Designing a minibinder for a J domain-containing protein

Lysine and arginine carry their charges on long, greasy stems, and a site that mixes them with aromatic rings asks a binder to satisfy charge and shape together. That is the problem posed by this largely helical site on a J domain-containing protein from Myxococcota. All structures here are computed, and every verdict on binding is a prediction from a modelled interface, with nothing measured.

The target sequence, possibly one domain of the protein: MNDRLDLLDYYTLLDIPSDAAVTDVKKAFRKFARRYHPDRFAGGDVDKLSRASQIYRRGSEAYQILTNPVSRRAYDRVLRMGKLRLSTEEKDKAEAEVKAADEPKKKEQPIRSPQAMAFYNKAAAAARSGQWRDAWRSMKAAVEVEPDNSLLRARLSQIEARLRTSR

The starting 74-residue minibinder: SNEKIDKLLEAFAELAAETNDEEALEQYKFMAKFARDSLEEGEMDEEEAVEILKFAKAHLKIYKKELEEKKKKQ

A model of the two together, with the target as the first chain:
């Protein structure tokens, strides 16, 4: 369907400003749902009823995205890039990030195992020499020895990011 | 417990199951949670919740018909 629904961002669809509080989003959705009540389209043609239902479903999607803080941040980011809607992949990613954020954060801890420390030092030396693949290999071994150590995981992620930006 | 809302949620869930579609199930789950949370927080009274759930179920019926129309074109 090629219509104006794909041209509306979620804030415009719900008739609220982009800085609206969650309580205002909730109030807007109740008003929105009343506006698109099927009885208001009773006796209309099938196309009007189908369009009202499509608008309602888009409004339900908007509510779900805007009342979840992680998905709202993701949406605001893509909106600045000119996208009016989160893709299914972006929505799923945002939900996964919320679930991950609900897990208790572990403090960064010193490396406990001599083997993990040896691998860590080897990785650090390789990174200082610009040998990012060797640094990755050694840091991965350190993480395998102490999988719950947040310092090692953070360093592994840094090395992986470096590899993505290198040739 | 609110018997009117429970009956409506049951009918809504049955419609979602009959639709056999992931989006239909998500519509049910979303609206059930929205209505229950709004009642618990005092943001809606019982009559508003019944009304909103009836709207949501009616929209699901329309969506189901749209899915059936798409299958006929395939």
């Amino acid at each position: 369907m090629n219509d104006r629904l794909d041209l509306l961002d979620y804030y415009t669809l719900l008739d609220i400003p982009s800085d609206a509080a969650v309580t205002d989003v909730k109030k807007a959705f109740r008003k929105f749902a009343r506006r698109y009540h099927p009885d208001r389209f009773a006796g209309g043609d099938v196309d009007k009823l189908s369009r009202a239902s499509q608008i309602y479903r888009r409004g339900s999607e908007a509510y779900q995205i805007l009342t979840n803080p992680v998905s709202r941040r993701a949406y605001d980011r893509v909106l600045r890039m000119g996208k009016l809607r989160l893709s299914t992949e972006e929505k799923d990613k945002a939900e996964a990030e919320v679930k991950a954020a609900d897990e208790p954060k572990k403090k960064e801890q010193p490396i406990r195992s001599p083997q993990a420390m040896a691998f860590y030092n080897k990785a650090a030396a390789a990174a200082r020499s610009g040998q990012w693949r060797d640094a990755w290999r050694s840091m991965k071994a350190a993480v395998e020895v102490e999988p719950d150590n947040s310092l090692l995981r953070a360093r592994l992620s840094q090395i992986e990011a470096r590899l993505r930006t290198s040739r | 417990s609110n018997e009117k809302i429970d009956k409506l949620l049951e009918a809504f869930a049955e419609l979602a199951a009959e639709t056999n579609d992931e989006e239909a199930l998500e519509q049910y789950k979303f609206m059930a949670k929205f209505a229950r949370d709004s009642l618990e927080e005092g943001e809606m009274d019982e009559e508003e919740a019944v009304e909103i759930l009836k709207f949501a179920k009616a929209h699901l019926k329309i969506y189901k018909k749209e899915l059936e129309e798409k299958k006929k074109k395939q």

The binder meets the target with helices 2 and 3 and the loop between them. Each mutant carries substitutions in the best binder so far, called the incumbent.

1. What does F55→N do in helix 3? Computed binding goes up sharply, and this mutant becomes the incumbent. The phenylalanine rested against target R34 and H37, whereas asparagine hydrogen-bonds to H37 and to the backbone of target A33 and R34. Binder I52 also settles against target A33 and R34, suggesting that the smaller side chain lets the helix sit more snugly.

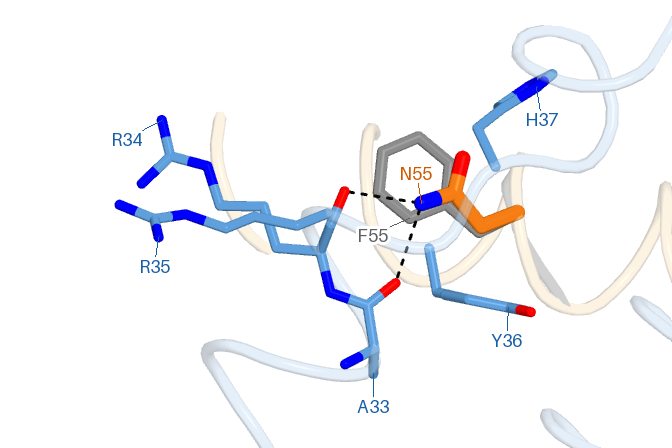
F55→N beside target A33, R34 and H37, with the old side chain gray, the new one orange and the target's residues blue. Each close-up shows one of several predicted models, with close polar atoms joined by dashes; only those that persist from model to model count as bonds in the text.

2. How do R36→K and N55→F fare together? The pair is predicted to be very damaging and is dropped. Binder position 36 has no lasting contact either way. The restored ring forfeits the asparagine's hydrogen bonds and the packing of binder I52, reversing the first mutant's gains, so it is the probable cause.

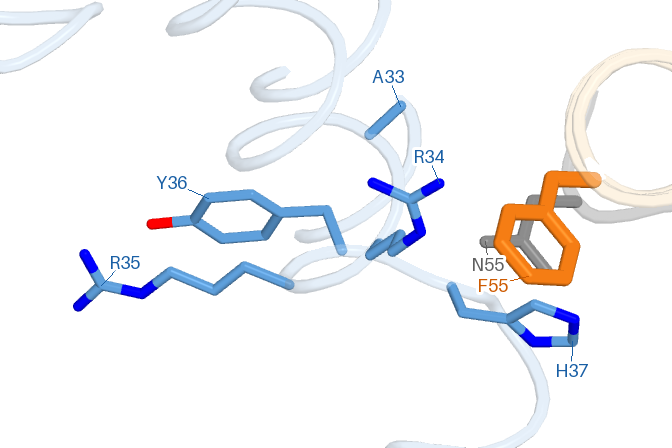
N55→F near target A33, R34 and H37.

3. What follows from N55→W with H59→M? The modelled interface deteriorates greatly, and the incumbent stays. Tryptophan spreads over target Y36, H37, P38 and Y56 but makes none of the asparagine's hydrogen bonds. Methionine keeps contact with target S53 and Y56 while giving up the histidine's bond to the Y36 backbone. Either substitution could be responsible.

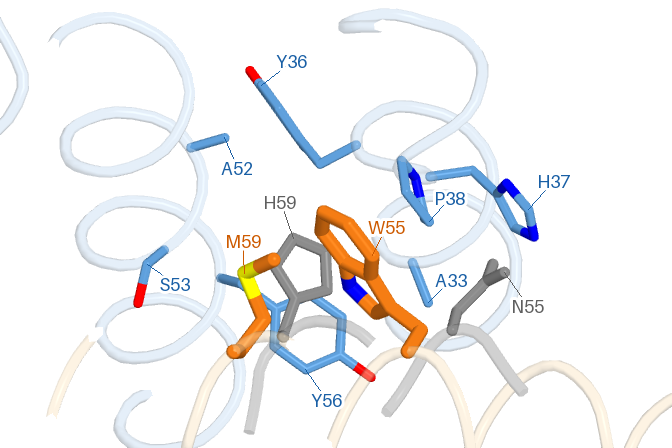
N55→W and H59→M among target Y36, H37, P38, S53 and Y56.

4. What about E10→Y, F34→L, M44→H and E48→Q? This mutant is far less likely to bind, by the model, and is set aside. Y10 only grazes the target, L34 keeps target Y63 but loses F29 and R30, and H44 leaves R30 too. Neutral Q48 hydrogen-bonds to target R30 where glutamate formed a salt bridge. The whole binder shifts, making blame hard to assign.

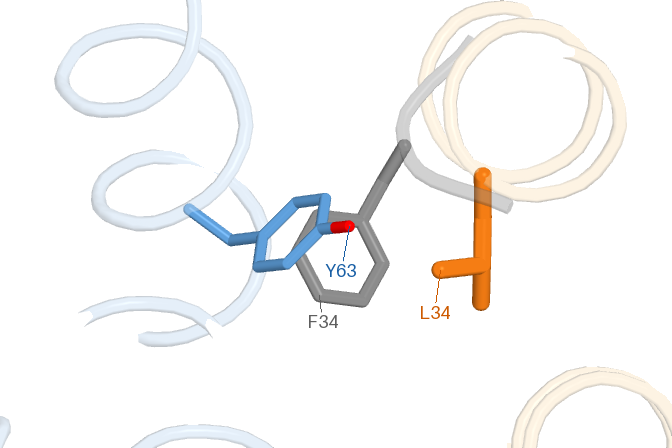
F34→L next to target Y63.

5. What happens with F30→M, M31→F, I52→V and A58→P? The set is predicted to be severely harmful and is discarded. The original residues touched target F29, A33 and P38, among others, but the mutant cannot be placed reliably, so its contacts are unknown. Proline lacks the backbone NH that a helix needs and may disrupt helix 3, though that is only an inference.

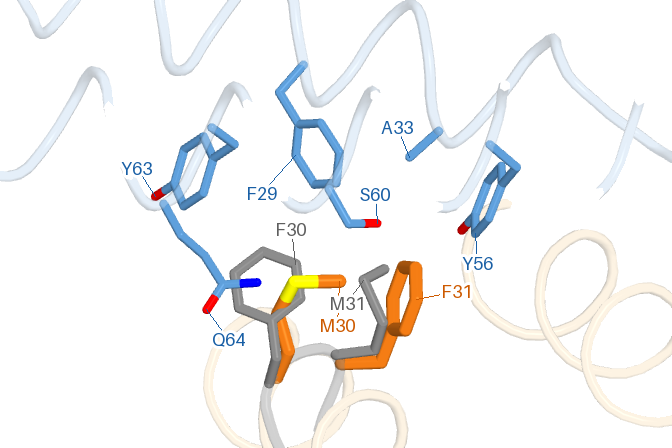
F30→M and M31→F, laid onto the incumbent's pose, near target F29, S60, Y63 and Q64.

6. How does the binder respond to Q27→L, I52→L, N55→Q and E66→S? Computed binding goes down steeply, leaving the incumbent in place. Both leucines merely brush the target, where Q27 had lain against target R57 and I52 against A33 and R34. Q55 keeps a hydrogen bond only to the target A33 backbone. S66, short and uncharged, loses the glutamate's links to target S50 and R57. The losses may well add up.

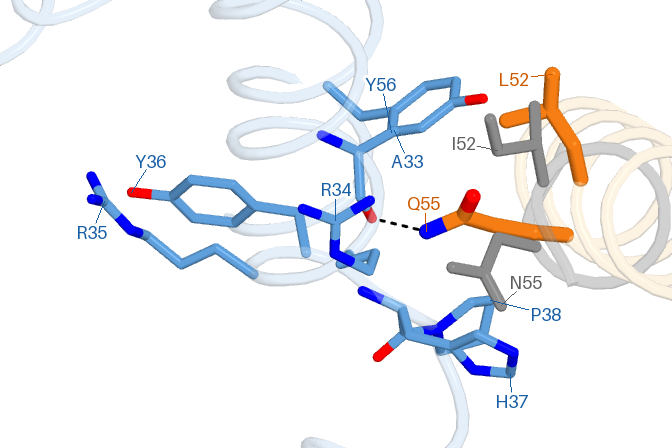
N55→Q and I52→L beside target A33, R34, H37 and Y56.

7. Where do R36→H, M44→Y, N55→Y and H59→I lead? They are predicted to be highly damaging, and none is kept. Binder position 36 still has no steady partner, and Y44 loses the methionine's hold on target R30. Y55 lies on target H37 and P38 without hydrogen bonds, while I59 cannot bond to the target Y36 backbone. Every mutant with a ring at 55 has done poorly, which hints that bulk fits badly there.

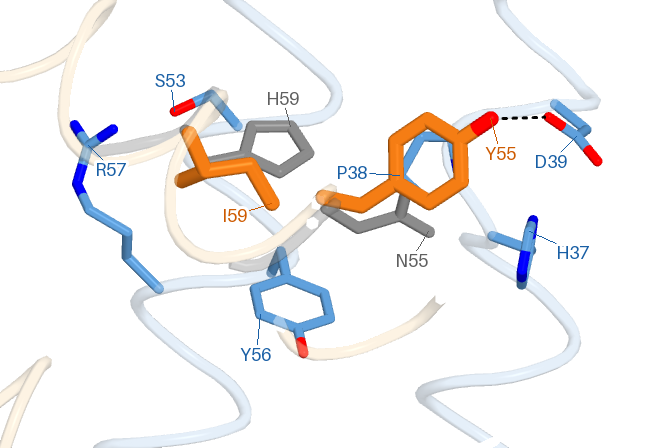
N55→Y and H59→I near target H37, P38, S53, Y56 and R57.

8. What is the effect of I52→M with Y63→M? The modelled interface deteriorates, so the incumbent stands. M52 keeps target A33 but trades R34 for F29 and R30, while M63 leans on target R57 as the tyrosine did. Binder F30 and M31 lose touch with target F29, so the longer side chain at 52 may be displacing them.

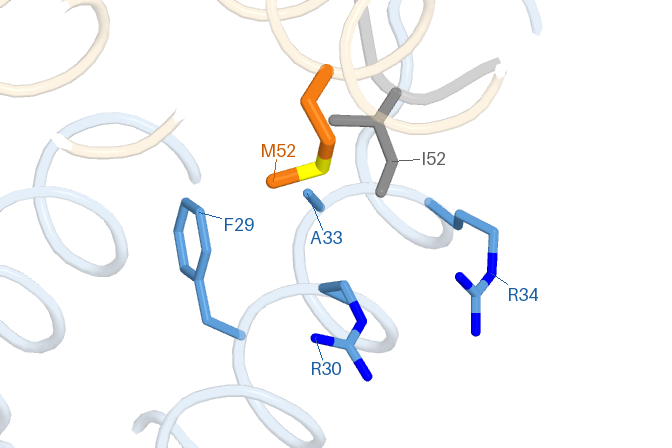
I52→M among target F29, R30, A33 and R34.

9. And F30→K with E48→S? The pair is predicted to be harmful and is left behind. Lysine hydrogen-bonds to target Q64 but abandons the ring's contacts with F29, S60 and Y63. Serine hydrogen-bonds to target R34 but loses the salt bridge to R30. Both substitutions make the binder more positive, which plausibly suits this basic site poorly.

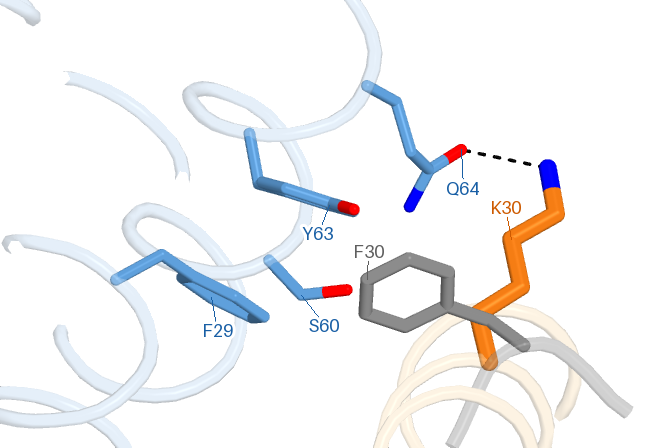
F30→K facing target F29, S60, Y63 and Q64.

10. Does E40→K matter? It is predicted to be harmless, with no gain, and the incumbent is retained. Neither side chain at this helix 2 position holds a target contact, which probably explains why reversing the charge changes so little.

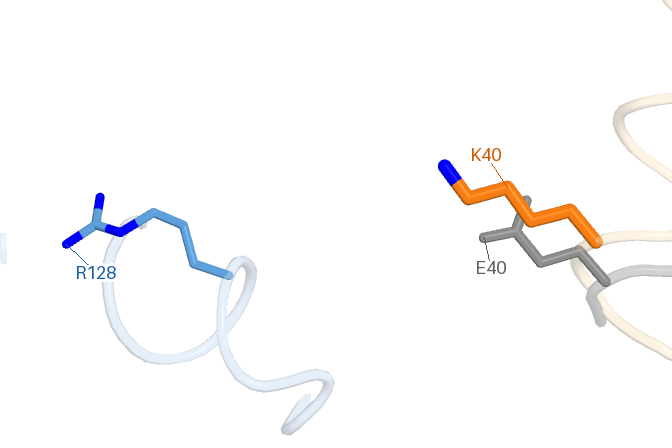
E40→K with target R128.

11. What comes of F34→M and N55→I? The modelled interface improves, giving a new incumbent. Isoleucine replaces the asparagine's hydrogen bonds with packing against target A33, R34, H37 and Y56, while M34 keeps only target Y63. Binder E41 and E43 gain salt bridges to target K26, and binder H59 gains a side-chain hydrogen bond to target S53. Neither substitution can be credited alone, but position 55 evidently need not be polar.

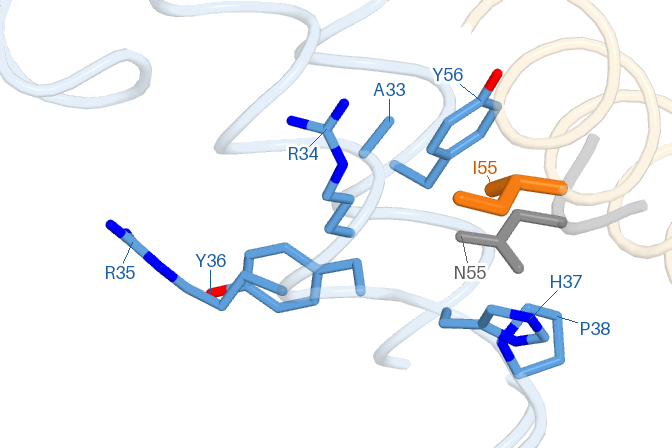
N55→I beside target A33, R34, H37 and Y56.

12. What does A58→S change? Computed binding holds about level, and the mutant is not adopted. Serine sits against target P38 just as alanine did, so either small residue seems to fit, although binder I55 loses contact with target Y56.

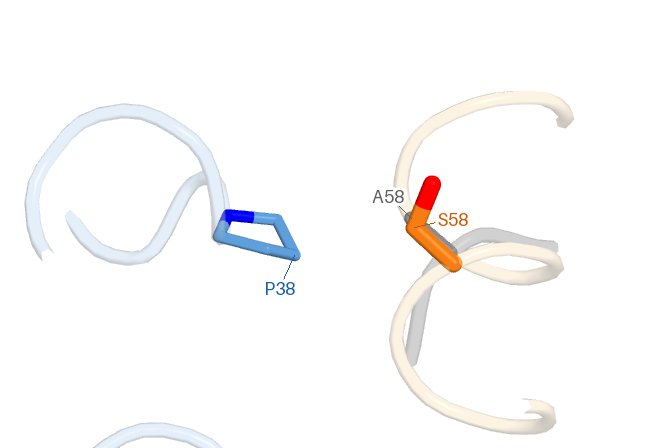
A58→S against target P38.

13. How does K7→E combined with A58→S compare? The pair is predicted to be tolerated without benefit, so the incumbent remains. S58 again meets target P38, and binder position 7, in helix 1, has no lasting partner with either charge.

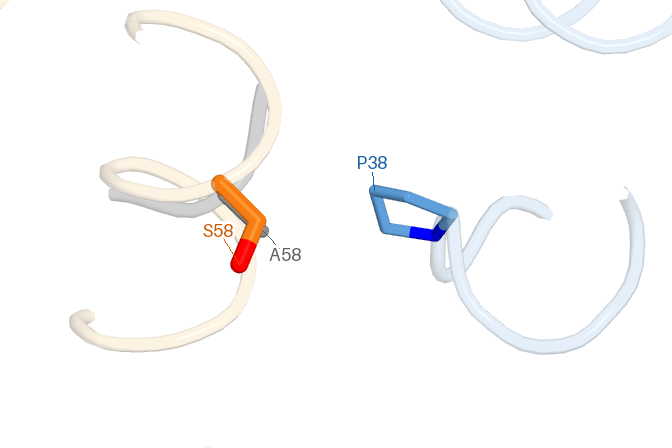
A58→S with target P38.

14. What does E43→K do in the loop? This mutant is less likely to bind, by the model, and is rejected. The glutamate formed a salt bridge with target K26, whereas lysine only skims target T23 and R30. Unlike the reversal at binder position 40, this one breaks an ion pair and probably adds repulsion.

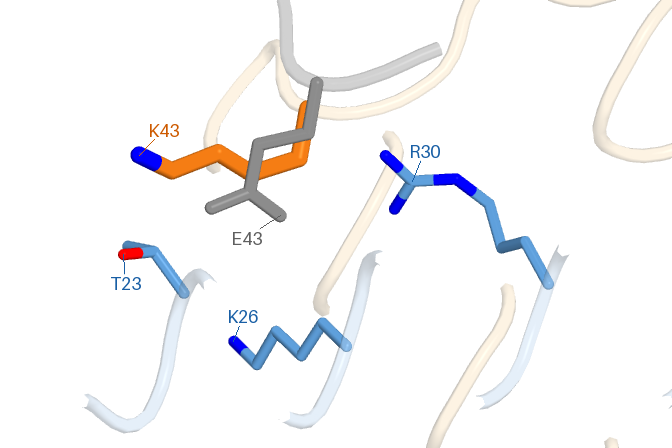
E43→K near target T23, K26 and R30.

15. What results from F30→L, S38→E, M44→V and A58→S? The set is predicted to be advantageous and becomes the incumbent. L30 keeps target Y63 and Q64 and adds S60, while V44 and S58 preserve contacts with target R30 and P38. Where S38 had no steady partner, E38 lies along target K26, forms a salt bridge with R30 and hydrogen-bonds to Y63. Binder E43 moves its salt bridge from target K26 to R30. The new acid is an appealing explanation, but it is not tested alone.

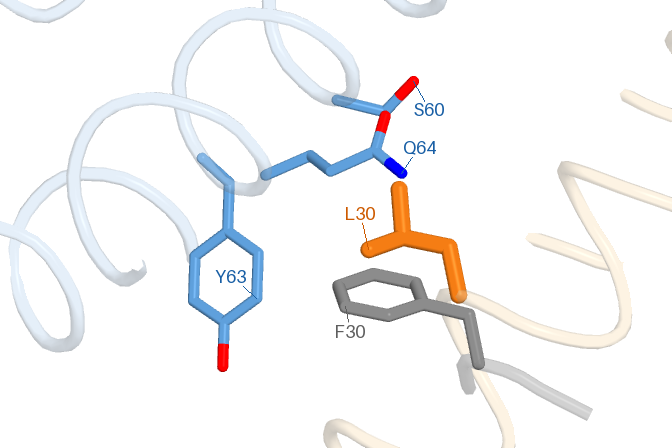
F30→L beside target S60, Y63 and Q64.

16. What about E23→H, E38→T, I52→V and I55→L? Computed binding goes down heavily, and the incumbent is kept. H23 loses a salt bridge to target R57, and T38 gives up the glutamate's network, scarcely reaching target R30. V52 and L55 both lose target R34, though L55 picks up Y56. Lost charge pairing and looser packing may both contribute.

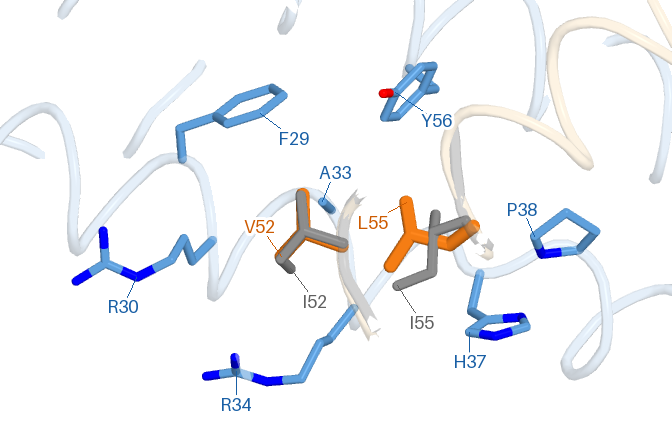
I55→L and I52→V near target R30, A33, R34, H37 and Y56.

The best design overall is mutant 15, which carries F30→L, F34→M, S38→E, M44→V, F55→I and A58→S. Its modelled interface is confident, and it is predicted to bind far better than the start.

Its sequence: SNEKIDKLLEAFAELAAETNDEEALEQYKLMAKMARDELEEGEVDEEEAVEILKIAKSHLKIYKKELEEKKKKQ

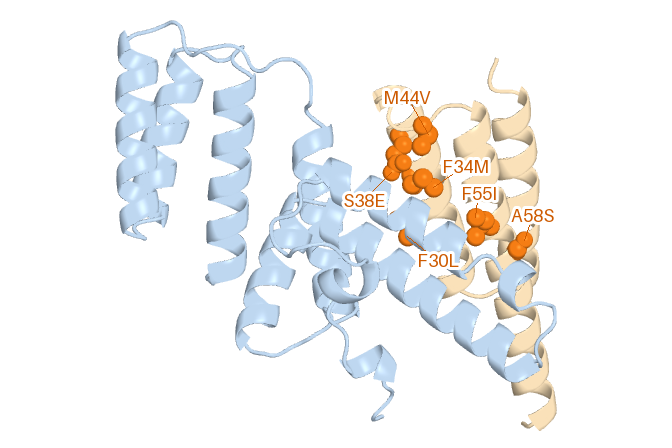
The final complex, with the target pale blue, the binder pale orange and the side chains that differ from the start as orange spheres.

The predictions favor acids facing the target's basic residues: binder E38, E41, E43, E48 and E51 around target K26, R30 and R34, and binder E23 and E66 at target R57. Of these, only E43 is tested alone. They also favor moderately sized hydrophobic side chains, with binder L30 and M34 on target Y63, V44 and I52 along the stem of target R30, and I62 by target L49 and S53.

Binder position 55 does best with compact asparagine or isoleucine against target A33, R34 and H37. Position 58 accepts alanine or serine beside target P38, and histidine at 59 supplies hydrogen bonds to the target Y36 backbone and S53. The predictions argue against aromatic rings at 55 and lysine at 43 and, less firmly because the evidence comes from combined substitutions, against proline in helix 3, replacing I52 or H59, and removing acids that pair with the target.